Engineer: The target is a DUF1579 domain-containing protein from Comamonadaceae: MKRRVAVLALAIAGPALAQAPCPLLGEITPEMLLGLWQAELPGQWDTSTLQLVKHPEYAGSFRGTLQRGDRSWQVAGEFTDGEFLLEESADGRRIAAAWAGEIVEGSCGREIRGTWTRDGESQGGPFVLRRM

The starting design is a 69-residue minibinder: QNPKEIFKNFWKYLKEIKELAKEIAKSPEEEHLKKILKTVKELAKKYPELTEDDLENIKQFLKRMVARQ

Where do they meet?

Analyst: On the target's strands and adjoining loops. The binder's opening loop and helix 1 cover target Gln74 to Glu78 and reach Glu87 and Ile95. Its helix 3 runs from target Arg93 and Arg94 across Leu85 to Glu83. None of these binders has been made or tested, so all structures and outcomes are predictions.

Engineer: The first step is L14V, in helix 1, where binder Leu14 rests against target Glu78. How does it alter recognition?

Analyst: Predicted recognition worsens. Val14 hardly reaches Glu78, and binder Trp11 trades target Tyr58 for Glu87. Valine is probably too short here.

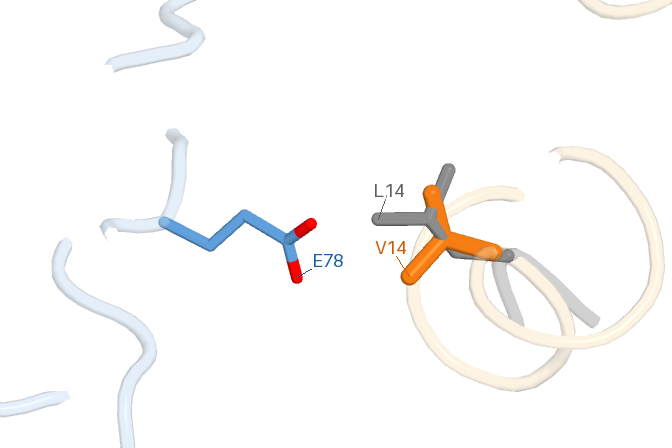
L14V beside target Glu78, with the old side chain gray, the new one orange and target residues blue. Only one of the repeated predictions is pictured each time, with dashes for its possible hydrogen bonds; the text counts only contacts that most of the models share.

Engineer: In helix 3, binder Asn57 hydrogen-bonds to the backbone of target Arg93 and Ile95, and Met65 grazes target Glu83. Does N57D+M65Q leave binding unchanged?

Analyst: Yes, predicted binding is about the same, so the start remains the running best. Asp57 exchanges its bond to Arg93 for a salt bridge with target Arg94, which binder Asp53 loses. Gln65 hydrogen-bonds to Glu83. Gains and losses may cancel.

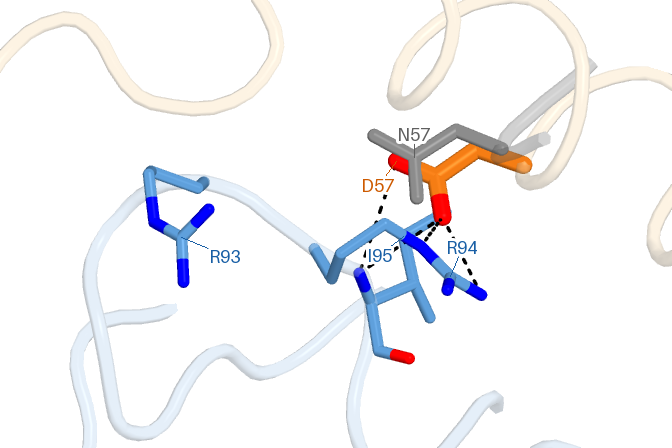
N57D with target Arg93, Arg94 and Ile95.

Engineer: Binder Glu5, in the loop, has no steady partner, while Leu14 touches target Glu78. Which way does E5H+L14K shift affinity?

Analyst: Upward; predicted affinity rises, and this becomes the running best. His5 meets target Glu57, Lys14 stays against Glu78, and binder Trp11 gains a hydrogen bond to target Ser61. Both mutations plausibly suit their acidic neighbours, though the credit cannot be divided.

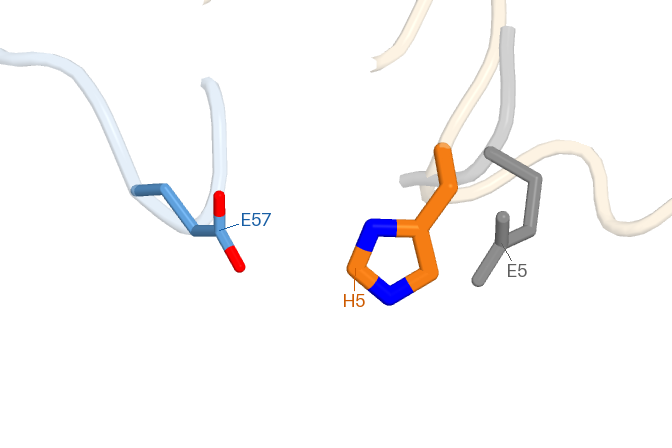
E5H beside target Glu57.

Engineer: Binder Met65 now lies against target Leu85. How does M65Q alone alter recognition?

Analyst: Recognition is essentially unchanged in the prediction, and Met65 stays. Gln65 only brushes target Glu83 and Leu85, suggesting that the methionine contact contributes little.

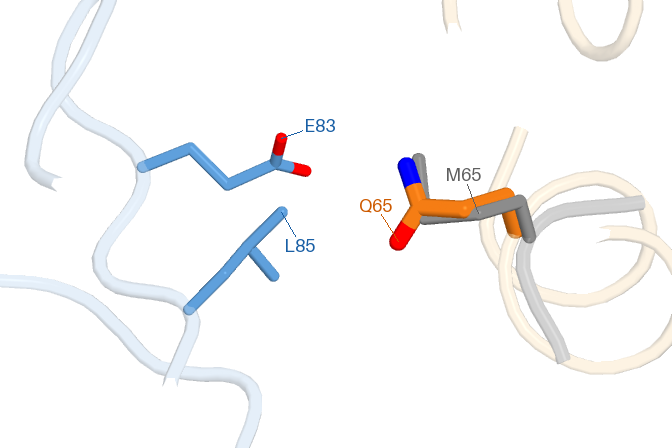
M65Q with target Glu83 and Leu85.

Engineer: In the binder's loop, Ile6 touches target Gln74, Val75, Ala76 and Gly92. Does I6P leave binding unchanged?

Analyst: No, computed binding goes down. Pro6 keeps Gln74 and Gly92 but gives up Val75 and Ala76, while binder Trp11 shifts from target Glu87 to Glu78. In this design, the lost packing seems to go uncompensated.

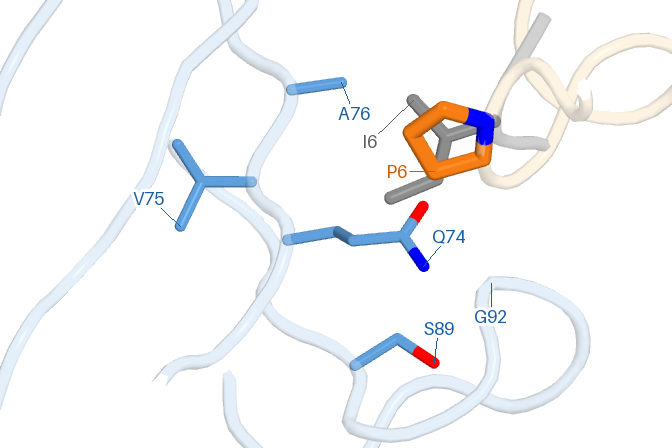
I6P with target Gln74, Val75, Ala76 and Gly92.

Engineer: Binder Glu56, in helix 3, leans on target Arg94. Predict the direction in which E56R shifts affinity.

Analyst: Neither direction; expected affinity is about the same, and Glu56 stays. Arg56 forms a salt bridge with target Asp119 but sits near the positive Arg94, so attraction may offset repulsion.

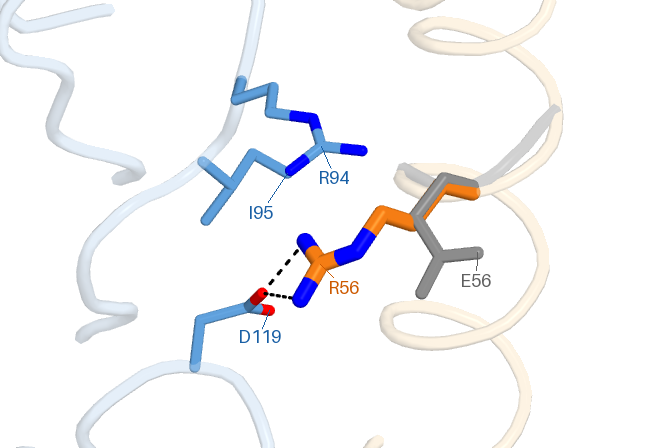
E56R with target Arg94, Ile95 and Asp119.

Engineer: Binder Pro3 has a backbone hydrogen bond with target Arg63, and Ile6 covers the target patch around Val75. How does P3D+I6Q alter recognition?

Analyst: Modelled recognition worsens sharply. Asp3 has no steady contact, and Gln6 leaves the patch for target Arg93. Binder Trp11 also loses target Tyr58, Ser61 and Glu87. Together, the polar replacements probably unseat the loop.

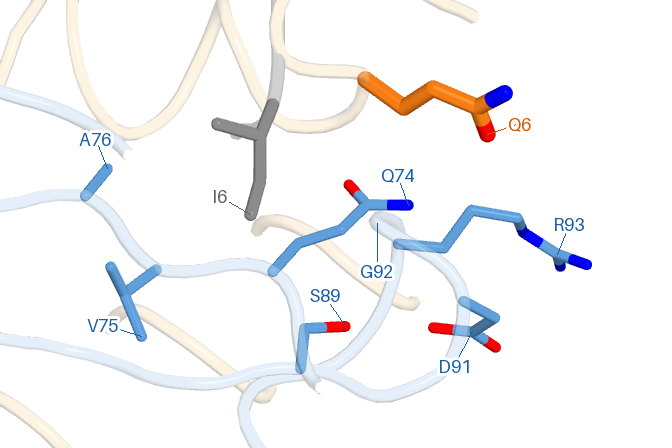
I6Q with target Gln74, Val75, Ala76, Gly92 and Arg93.

Engineer: Binder Asn57 bonds to the target backbone, while Arg68, further along helix 3, pairs with target Glu83 and touches Ala100. Does N57L+R68Y leave binding unchanged?

Analyst: No, predicted binding falls steeply. The binder's placement is too uncertain to describe new contacts. Leucine's side chain cannot hydrogen-bond and tyrosine lacks arginine's charge, so either loss could be responsible.

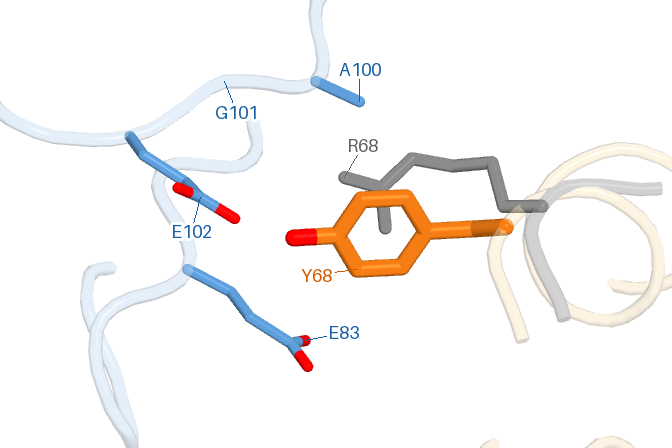
R68Y with target Glu83, Ala100, Gly101 and Glu102.

Engineer: Binder Trp11, in helix 1, contacts target Tyr58, Ala76, Gly77 and Glu87 and hydrogen-bonds to Ser61. Which way does W11M move affinity?

Analyst: Upward; affinity is predicted to rise, giving a new running best. Met11 keeps only Tyr58, Ala76 and Gly77, but binder Phe10 gains target Glu87 and binder Ile6 gains target Arg63. A slimmer, flexible side chain may let its neighbours settle closer.

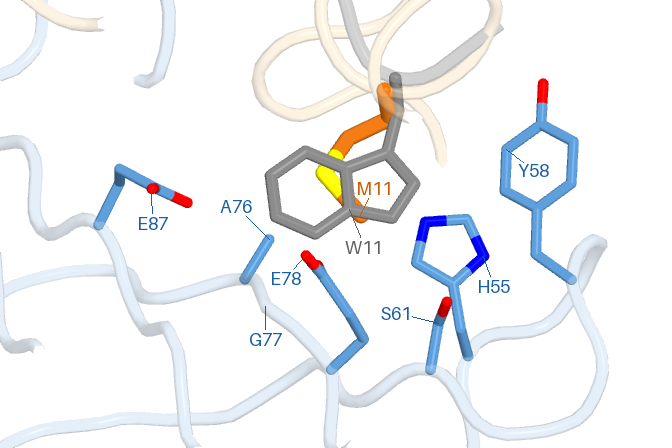
W11M with target Tyr58, Ser61, Ala76, Gly77 and Glu87.

Engineer: Binder Lys14 now forms salt bridges with target Glu78 and Glu87, and Gln60, in helix 3, touches target Asp119. How does K14S+Q60L alter recognition?

Analyst: Predicted recognition becomes far worse. Ser14 scarcely reaches Glu78, Leu60 scarcely reaches Asp119, and binder Phe10 loses target Glu87 and Ile95. The missing lysine bridges are a likely cause, although Q60L may contribute.

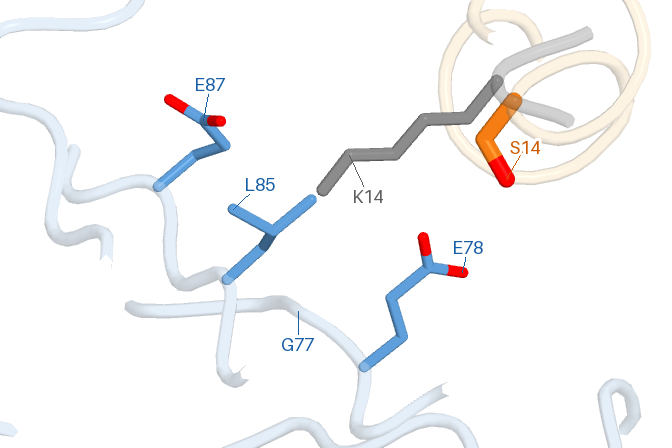
K14S with target Gly77, Glu78, Leu85 and Glu87.

Engineer: With Met11 in place, binder Ile6 touches target Arg63, Gln74, Val75 and Gly92. Does I6P leave binding unchanged here?

Analyst: No, computed binding goes up, and Pro6 joins the running best. It again touches Gln74 and Gly92. Binder His5 gains target Pro56, while binder Phe7 loses packing against target Gly92, Arg93 and Arg94. These contacts do not explain the reversal. Perhaps proline's rigidity suits the loop only once the bulky tryptophan is gone.

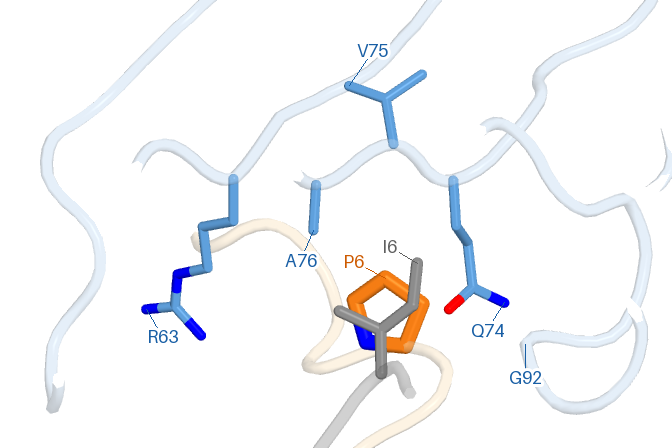
I6P with target Arg63, Gln74, Val75 and Gly92.

Engineer: In the same loop, binder Pro3 now skims target Arg63, and Lys4 rests on target Gln74. Predict the affinity shift for P3F+K4F.

Analyst: Neither direction; modelled affinity holds about level, and the pair is not kept. Phe3 spreads over target Gln51, Val53, Arg63 and Gly64, Phe4 retains Gln74, and both make backbone hydrogen bonds with Arg63. Extra contact so near the binder's tip apparently adds little.

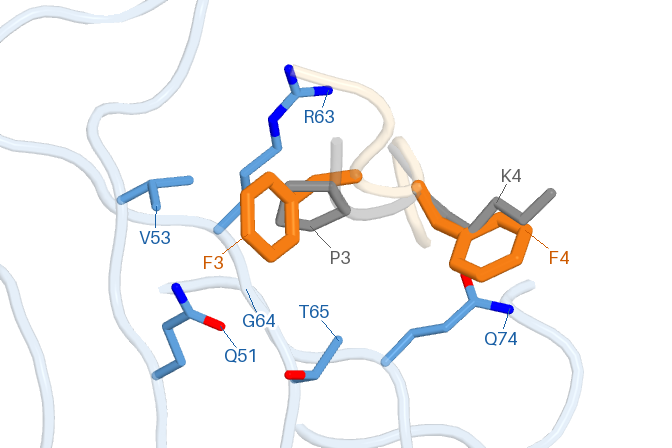
P3F+K4F with target Gln51, Val53, Arg63 and Gln74.

Engineer: Binder Pro6 sits on target Gln74 and Gly92, whereas Glu16, in helix 1, has no steady contact. How does P6V+E16K alter recognition?

Analyst: Recognition is predicted to worsen. Val6 keeps only Gln74, Lys16 finds no partner, and binder His5 loses target Pro56. Losing proline's constraint may be the cause, but the charge reversal cannot be excluded.

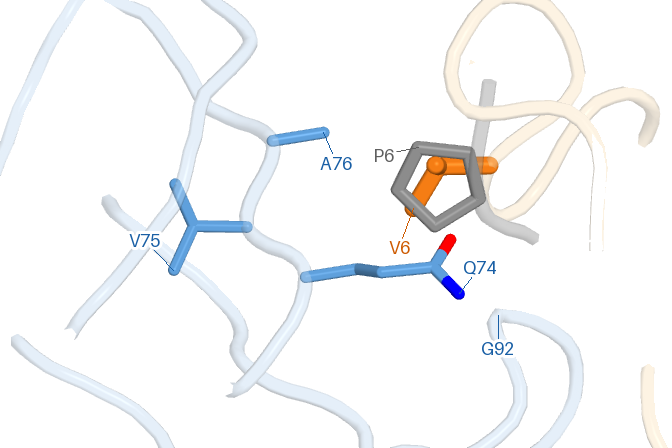
P6V with target Gln74, Val75, Ala76 and Gly92.

Engineer: P6I+K14R replaces that proline and the binder lysine bridging target Glu78 and Glu87. Does it leave binding unchanged?

Analyst: No, expected binding goes down. Arg14 keeps the bridges and Ile6 adds target Arg63, Val75 and Ala76, yet binder His5 again loses target Pro56. Undoing the proline could account for the drop, so arginine's own effect is unclear.

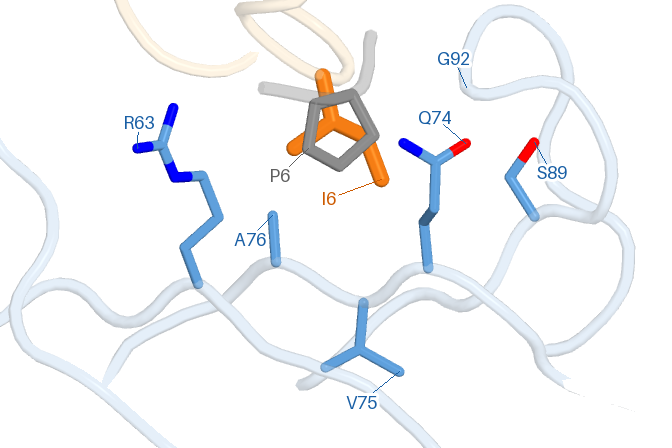
P6I with target Arg63, Gln74, Val75, Ala76 and Gly92.

Engineer: Which way does K14Y alone shift affinity, given binder Lys14's bridges to those target glutamates?

Analyst: Downward; predicted affinity drops a long way. Tyr14 lies against target Glu78, Leu85 and Glu87 and hydrogen-bonds to Glu87, while binder Phe61 loses Leu85. A bulky neutral ring seems a poor substitute for a positive charge between acids.

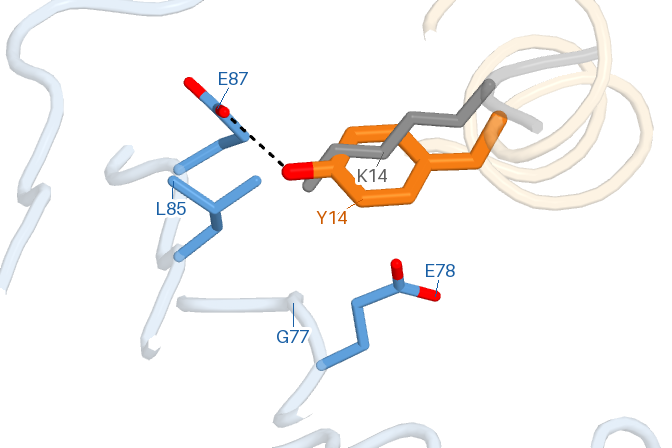
K14Y with target Glu78, Leu85 and Glu87.

Engineer: Binder Phe10, in helix 1, covers target Glu87 and Ile95, and Pro6 meets target Gln74 and Gly92. How does P6M+F10I alter recognition?

Analyst: Computed recognition worsens greatly. Met6 adds target Val75, Ala76 and Ser89, but Ile10 makes no steady contact, and binder Phe7 and Met11 both lose Ala76. Isoleucine may lack the ring's reach, and Met6 may displace its neighbours.

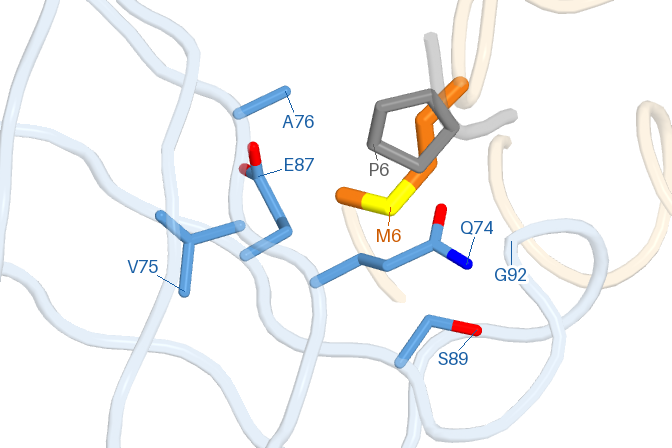
P6M with target Gln74, Val75, Ala76, Ser89 and Gly92.

Engineer: Binder Pro3 grazes target Arg63, with Pro6 still on target Gln74 and Gly92. Does P3Q+P6E leave binding unchanged?

Analyst: No, modelled binding goes down. Gln3 has no steady partner, and Glu6 moves to target Ala76 and a salt bridge with Arg63. Binder His5 loses target Pro56, and binder Asp53 its bridge to target Arg93. Removing both prolines may loosen the loop more than the new bridge repays.

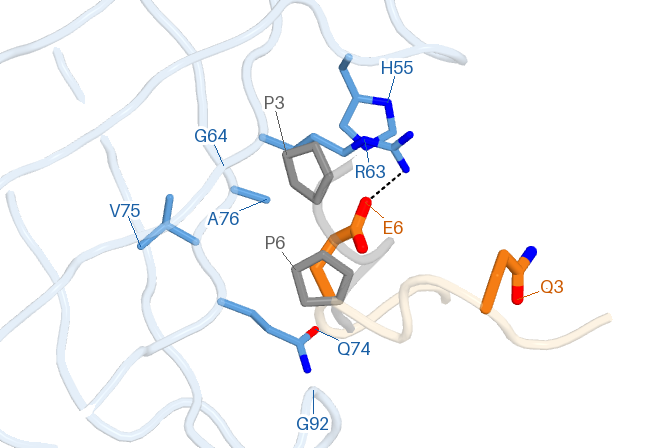
P3Q+P6E with target Arg63, Gln74, Ala76 and Gly92.

Engineer: Predict the direction for F10R, where the binder's ring lies on target Glu87 and Ile95.

Analyst: Downward; affinity is expected to drop heavily. Arg10 leaves Ile95 and pairs with target Glu78 and Glu87, while binder Lys14 loses those same bridges. Binder Phe7 also loses its backbone hydrogen bond to target Gly92. Arginine probably competes with the lysine while sacrificing hydrophobic packing.

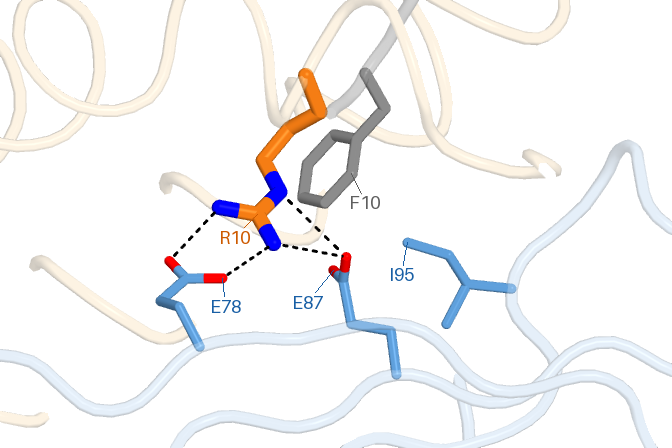
F10R with target Glu78, Glu87 and Ile95.

Engineer: Which design comes out best overall?

Analyst: The one carrying E5H+I6P+W11M+L14K. It is predicted to be far better than the start, with a confidently modelled interface: QNPKHPFKNFMKYKKEIKELAKEIAKSPEEEHLKKILKTVKELAKKYPELTEDDLENIKQFLKRMVARQ

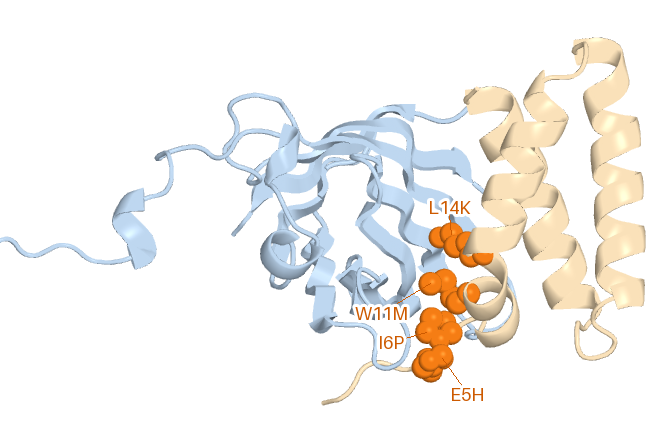
The final complex, with the target pale blue, the binder pale orange and the side chains that differ from the start as orange spheres.

Engineer: What does this target want from a binder?

Analyst: The predictions favor a hydrophobic centre bordered by matching charges. Binder Phe7 and Phe10 cover target Ile95 and Glu87, with Phe7 also bonded to the backbone of target Gly92. At binder position 11, methionine suits target Ala76 and Gly77 better than tryptophan. Position 14 wants a long, positive side chain, with lysine the best supported, between target Glu78 and Glu87. In the binder's loop, proline at 6 is favored alongside Met11 but not Trp11.

In helix 3, the favored design keeps binder Asn57 bonded to the target backbone, Asp53 paired with target Arg93, Phe61 on target Leu85 and Arg68 paired with target Glu83, though their separate contributions are unresolved. Binder positions 56 and 65 tolerate the mutations tried, as 3 and 4 tolerate phenylalanine.

The predictions argue against short or neutral residues at binder position 14, removing the ring at 10, polar replacements at 3 and 6 together, and giving up Asn57 and Arg68 together. Added contacts are no guarantee of better predicted binding, especially when they take a neighbour's partners.